# Shaping a nanobody against an IS200-like transposase domain

A phenylalanine on a β-strand of the target offers its ring to the binder, amid a patch of greasy side chains bordered by polar loops. The target is a transposase IS200-like domain-containing protein, and the binder is a nanobody of 112 residues. All structures and binding effects here are computed, so however plausible, they remain unmeasured predictions.

Target sequence: MARYRKESHTVSDIKYHFVWITKYRYEVLKGSVAFRLRELLRQGCEANGIEILKGGIQKDHVHMLLSCPTNIAPSEIMQRLKGRTSKLLQEEFPELRKKYWGQHIWGRGYFCGTVGEVDQKMIEEYIANQGKEEGNDNFKIGEE

Starting nanobody: EVQLVESGGGLVQAGGSLRLSCVASGISSRLGFMAWYRQPPGNERDWVATISDEETDYADSVKGRFTVSRDNAKNTLYLQMNSLEPEDTATYYCWDIPYSIWGQGTLVTVSS

Structure prediction before any mutation:
């Protein structure tokens, strides 16, 4: 709430809850891959004017609560984030590229729900509690 | 709150078929991103199938034999299981991926 009111620009933000999965549900988002994925997602969001309100990386799926400019459709957000991360992760991790034969590491589908202020805290708690990792960061990697 | 209830399990002979149902109730009425898992006796849960708005995927062990579908008007996810084998014996769970909600499960026993 206060963030929207303190940003003195005319573009409104919309909060989305995004969830997407690895192709075939392979549990590849762990160790160095998971840490690098988090970096790439932060970079992709920053480059597009997207704020990560809460994030979580599990072994085979990603949850993100994002505050996004209204001029970018959810499908375009997903295309940009999934495309970039699939490309760069496979360039940096040969075992991942081999497992997917250079194809997309993500399933084509995703979940996107518009988030109001009433349900934001509930969604943040879902994301924070999925891995039992307790961090001070708003973007956690689950290993439990 | 969203709740998931599985049904349709039972005892079946090898080569037989069953159709499992997963009925969703609560605030969310959309089954946009769901999965089936199974837990064989004494083992961990294994992924079986995933359905989204854009695709359906299956574990290799069930591909060609199992089909996932949904009926959004009834808030119901289905798993059609054909050509059942004893290795398919498990408790089957549906899972709402976005909110990490699991059903209580339905037991399927496949006898030789």

Numbering runs sequentially along each chain, without an antibody numbering scheme. That phenylalanine is the target's F111, and V19 and I21 complete the strand patch. The target's Y24, R25 and R108 to Y110 lie in loops, and Y126 is in a helix. The starting nanobody, which is the current lead at the outset, meets this surface with its three variable loops (CDR1 to CDR3) and part of its framework.

## Round 1: F33V and S52Q

Together, F33V in CDR1 and S52Q in CDR2 are expected to reduce affinity. The binder's F33 covers the target's V19, W20, I21 and F111, while S52 only grazes G109. Valine offers less hydrophobic surface and glutamine needs more room than serine. The variant has no reliable pose, and this round cannot separate their effects.

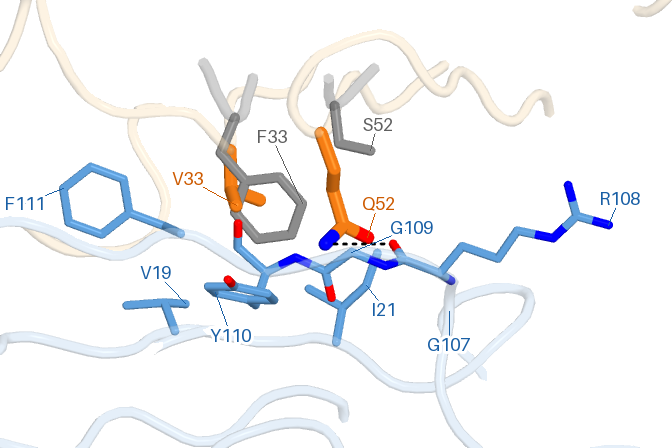
F33V and S52Q near the target's V19, I21, G109 and F111, with old side chains in gray, new ones in orange and target residues in blue. Dashes in these pictures mark polar contacts in a single prediction; the text counts only contacts that most of the models share.

## Round 2: P98L

P98L, in CDR3, is expected to reduce affinity. The proline rests against the target's F111, and its ring restricts the backbone of the binder's loop. Leucine is hydrophobic too, but bulkier and more flexible. Its placement is uncertain, which suggests that proline supplies shape as well as a nonpolar surface.

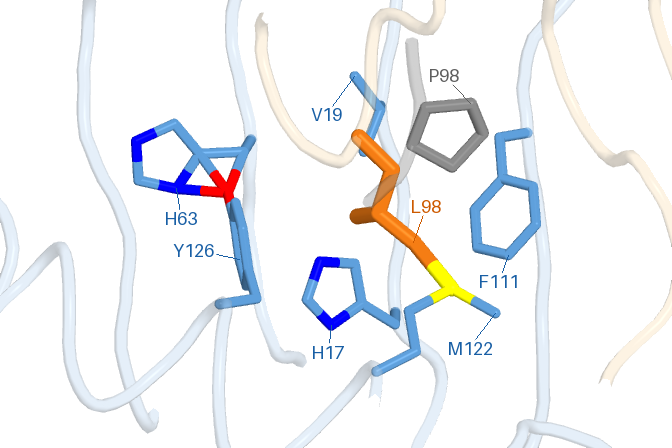
P98L with the target's V19, F111 and Y126.

## Round 3: P98T and Y99I

With P98T and Y99I in CDR3, affinity is expected to fall. Threonine puts a hydroxyl where proline meets the target's F111, and isoleucine removes the aromatic ring lying against the target's H17 and Y126. No convincing complex emerges. Losing proline may be enough to explain this, so the role of the binder's Y99 stays unresolved.

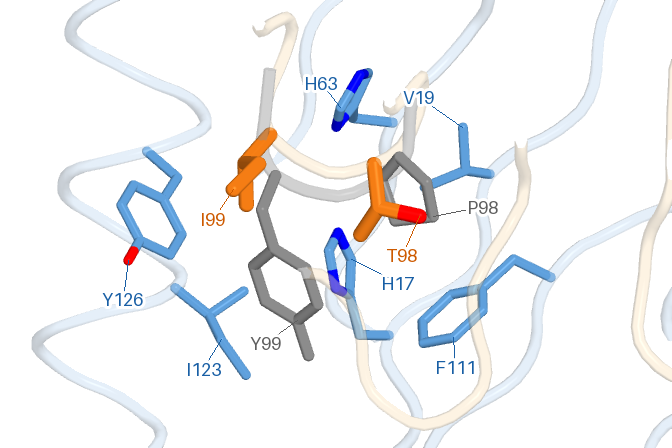
P98T and Y99I with the target's H17, F111 and Y126.

## Round 4: I97W and S100R

The CDR3 pair I97W and S100R is expected to reduce affinity. In the current lead, I97 brushes the target's V19, R25, H63 and Q130, and S100 hydrogen-bonds to Q130. Both replacements are much larger and may crowd the loop, although the pose is too uncertain to locate a clash.

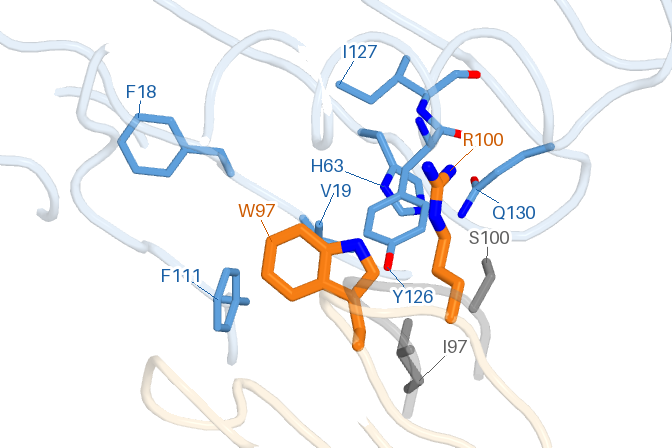
I97W and S100R overlaid on the earlier pose, near the target's V19, H63 and Q130.

## Round 5: E55W

A reduction in affinity is expected from E55W in CDR2. The glutamate lies along the target's R108 and hydrogen-bonds to its backbone. Tryptophan can stack on arginine in some settings, but here it yields no dependable pose. Its large ring may be hard to fit beside this target loop.

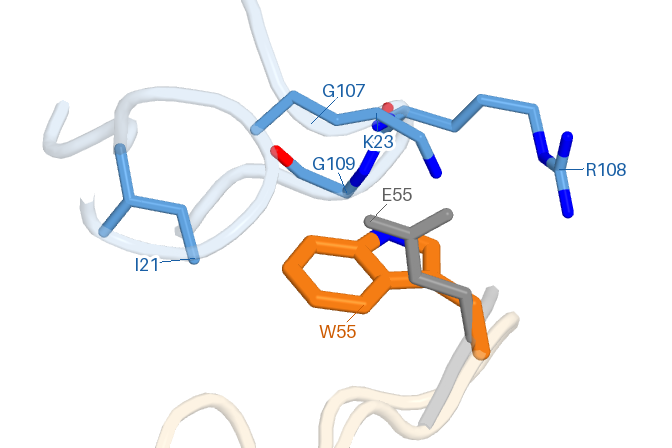
E55W overlaid on the earlier pose, near the target's K23, R108 and G109.

## Round 6: D57R

D57R, also in CDR2, is expected to reduce affinity. The aspartate forms a salt bridge with the target's K23, and the target's R108 is nearby. Arginine brings a positive charge to these positive neighbors, so repulsion is a reasonable inference, though the variant cannot be placed with confidence.

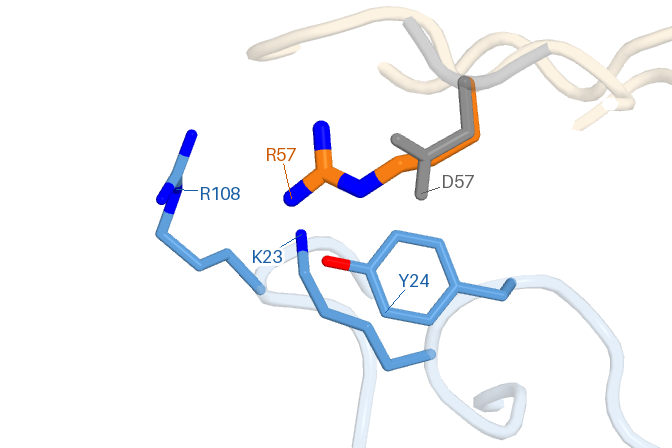
D57R overlaid on the earlier pose, with the target's K23, Y24 and R108.

## Round 7: F33V

On its own, F33V is expected to reduce affinity, so the change at position 52 is not needed to explain round 1. The modelled complex is again unreliable. Valine is short and branches next to the backbone, and it probably cannot reach across the target's V19, I21 and F111 as phenylalanine does.

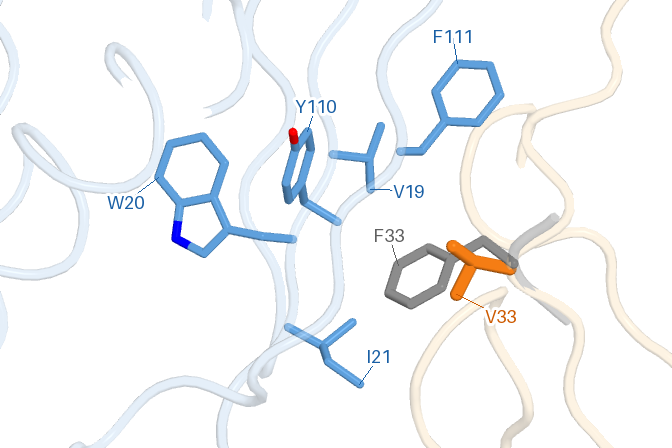
F33V overlaid on the earlier pose, facing the target's V19, W20, I21 and F111.

## Round 8: S100T

Affinity is expected to drop with S100T in CDR3. Serine hydrogen-bonds to the target's Q130, and threonine retains the hydroxyl needed for such a bond, yet no trustworthy pose results. The contacts do not explain this, though the added methyl group may be awkward for the loop.

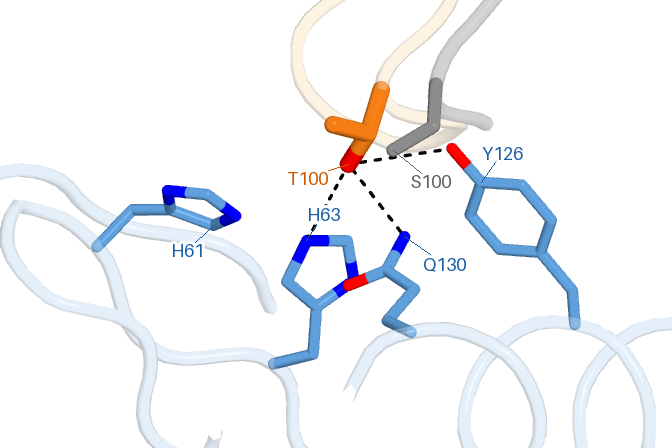
S100T with the target's H63, Y126 and Q130.

## Round 9: F33L and E55G

Combining F33L in CDR1 with E55G in CDR2 is expected to enhance affinity, and this variant becomes the current lead. Leucine gives up the target's W20 but still covers V19, I21 and F111. Glycine loses the hydrogen bond to the target's R108 and only skims that residue.

The interface also shifts elsewhere. The binder's E54 gains a hydrogen bond to the backbone of the target's G109, the binder's I97 settles against I21, and the salt bridge from the binder's D57 to K23 disappears. A slimmer hydrophobic residue and a more flexible CDR2 may let the nanobody reseat itself, but neither substitution can be credited alone.

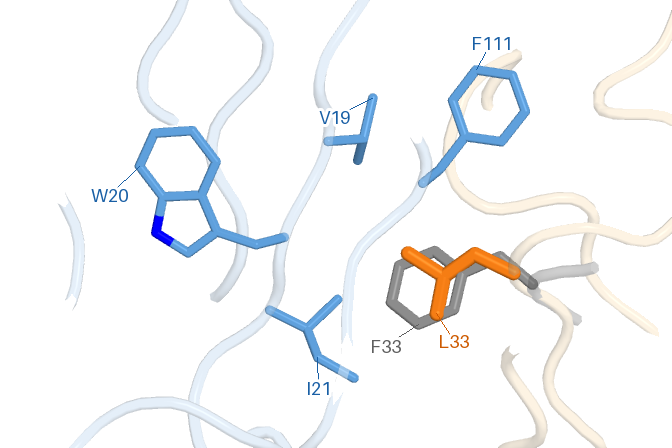
F33L with the target's V19, W20, I21 and F111.

## Round 10: L33I and S52F

L33I in CDR1 with S52F in CDR2 is expected to reduce affinity sharply. The binder's L33 sits on the target's strand patch, while S52 lightly contacts R108, G109 and Y110. Isoleucine branches near the backbone, like valine, and phenylalanine adds bulk beside the target loop. With no credible pose, either could be responsible.

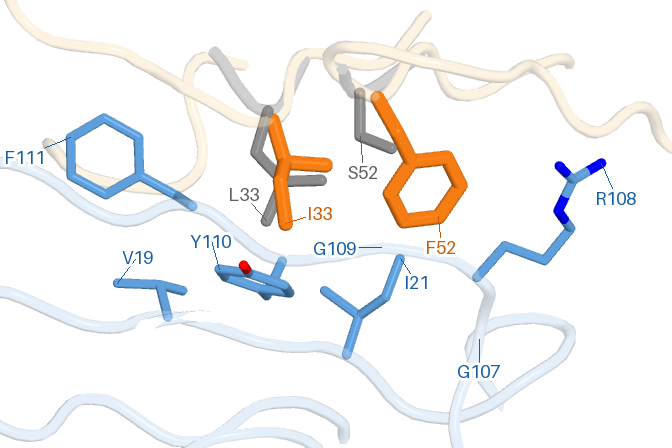
L33I and S52F overlaid on the earlier pose, near the target's V19, I21, G109 and F111.

## Round 11: I27S and D57T

A large reduction in affinity is expected when I27S in CDR1 accompanies D57T in CDR2. The binder's I27 makes only glancing contact with the target's M122, as D57 now does with R108. The variant lacks a well-defined pose, which such marginal contacts do not explain. These residues may support the binder's loops or its charge balance.

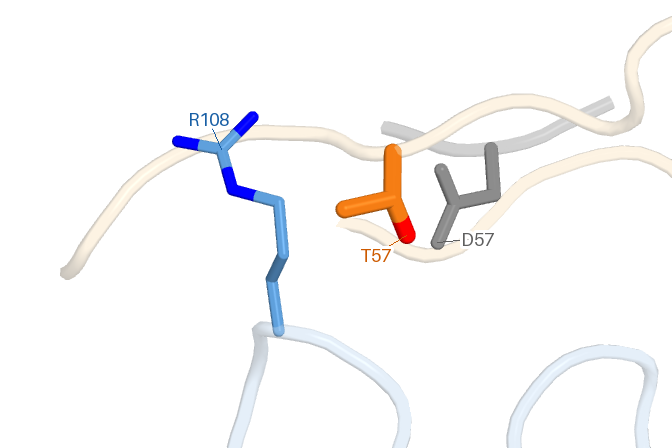
D57T beside the target's R108.

## Round 12: E54Q

E54Q in CDR2 is expected to enhance affinity and is carried into the current lead. Glutamate lies against the target's G109 and Y110, hydrogen-bonding to the G109 backbone. Glutamine extends the contact to R108 and bonds to the Y110 backbone instead. Its neutral amide can both donate and accept hydrogen bonds, which may suit exposed backbone better than a carboxylate does.

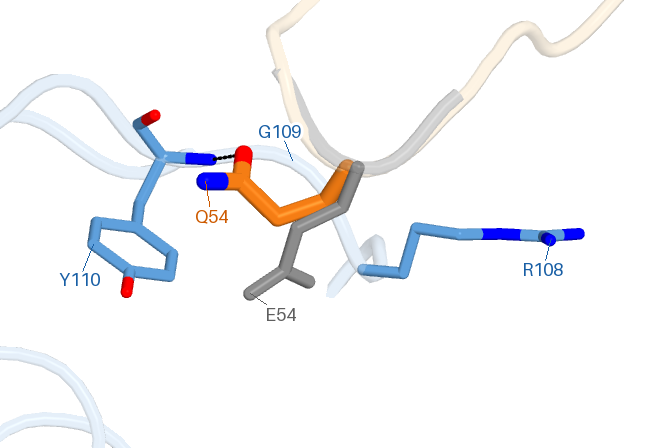
E54Q with the target's R108, G109 and Y110.

## Round 13: S52W

S52W, in CDR2, is expected to reduce affinity greatly. Serine now rests on the target's G109, and tryptophan reaches R108 as well. The binder's Y37 gains contact with R25, and the backbone of its T56 bonds to R108. However, the binder's Q54 loses its hold on G109 and Y110, including the hydrogen bond. The big ring seems to displace a more valuable neighbor, consistent with the earlier variants that enlarge position 52.

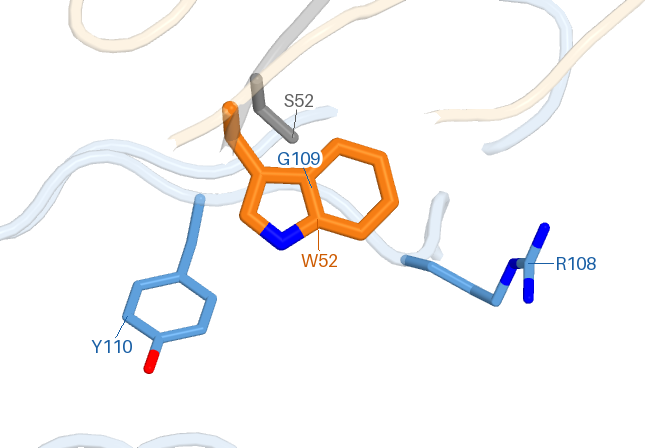
S52W with the target's R108, G109 and Y110.

## Round 14: G55L and S100I

For G55L in CDR2 plus S100I in CDR3, affinity is expected to fall steeply. In the current lead, these positions have only faint contact with the target's R108 and Q130, respectively, and the variant has no secure pose. Leucine removes glycine's backbone freedom, while isoleucine replaces a small polar group with a branched greasy one. Either change could disturb its loop.

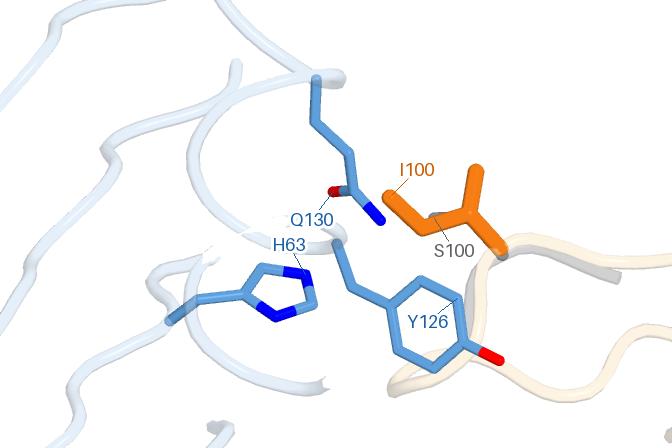
S100I overlaid on the earlier pose, near the target's H63, Y126 and Q130.

## Round 15: S29G

The CDR1 substitution S29G is expected to reduce affinity. Serine touches the target's F111, whereas glycine keeps no consistent contact with the target. Even a small side chain apparently helps to enclose that ring, and glycine may also loosen CDR1.

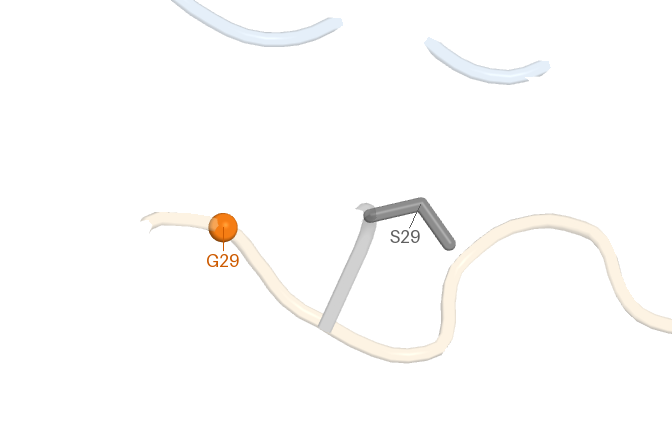
S29G with the old binder overlaid on the new pose, where no target residue is close enough to be drawn.

## Round 16: W95Q

W95Q, at the base of CDR3, is expected to enhance affinity, and the current lead takes it on. Tryptophan scarcely meets the target's R25, but glutamine hydrogen-bonds to it, and the binder's I97 now lies against R25 too. The smaller amide probably gives the arginine both room and a hydrogen-bond acceptor.

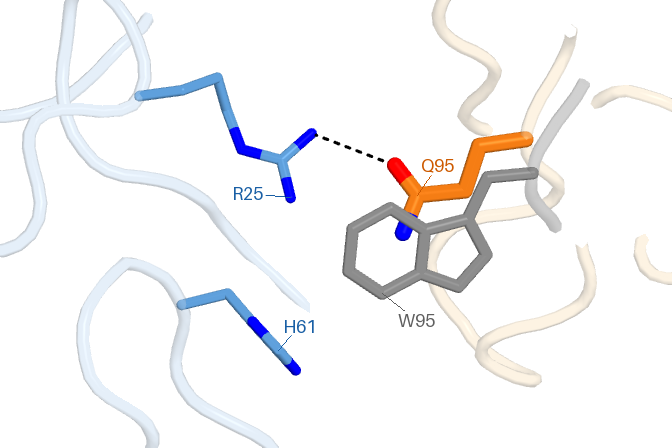
W95Q with the target's R25 and H61.

## Round 17: S29G and T50I

Pairing S29G in CDR1 with T50I in CDR2 is expected to reduce affinity substantially. Glycine again loses the target's F111. Isoleucine keeps threonine's contact with the target's I21 and adds R25, while the binder's Y99 gains contact with H17. The target's R25 now hydrogen-bonds to the binder's Y37 instead of Q95. Isoleucine may redirect the arginine, but S29G is unfavorable alone and the background has changed, so the share due to T50I is unclear.

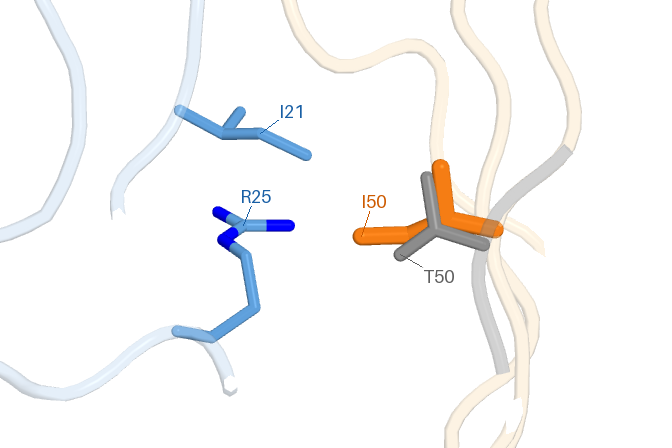
T50I with the target's I21 and R25.

## The resulting design

The best design overall comes from round 16 and carries F33L, E54Q, E55G and W95Q. Its interface is modelled with confidence, and its predicted affinity is far higher than that of the starting nanobody.

Final nanobody: EVQLVESGGGLVQAGGSLRLSCVASGISSRLGLMAWYRQPPGNERDWVATISDQGTDYADSVKGRFTVSRDNAKNTLYLQMNSLEPEDTATYYCQDIPYSIWGQGTLVTVSS

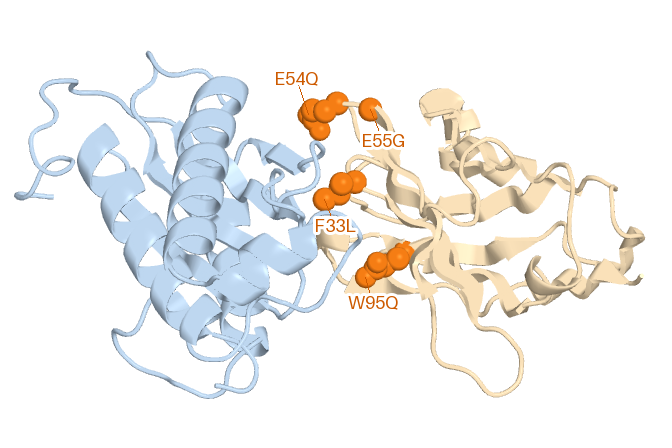
The whole final complex, with the target in pale blue, the binder in pale orange and side chains that differ from the start as orange spheres.

## What this target wants from a binder

The predictions favor well-fitted nonpolar cover for the target's strand patch. The binder's L33 and P98 meet V19 and F111, its T50 and I97 meet I21, and its S29 borders F111. Leucine at 33 and proline at 98 belong to the favored arrangement, while variants with valine or isoleucine at 33, other residues at 98 or glycine at 29 fare worse.

Around that patch, the predictions favor neutral polar partners. The binder's Q54 bonds to the backbone of the target's Y110, with a small serine at 52 and glycine at 55 nearby. The binder's Q95 bonds to the target's R25, which is also flanked by I97 and the framework residues Y37 and W47. The target's Y126 is held by the binder's S100 and the backbone of P98 and Y99.

The predictions argue against bulk at binder positions 52 and 55, larger residues at 100 and a positive charge at 57, although some of that evidence comes from paired substitutions. Above all, they disfavor new contacts that come at the cost of the hydrogen bonds from Q54 and Q95.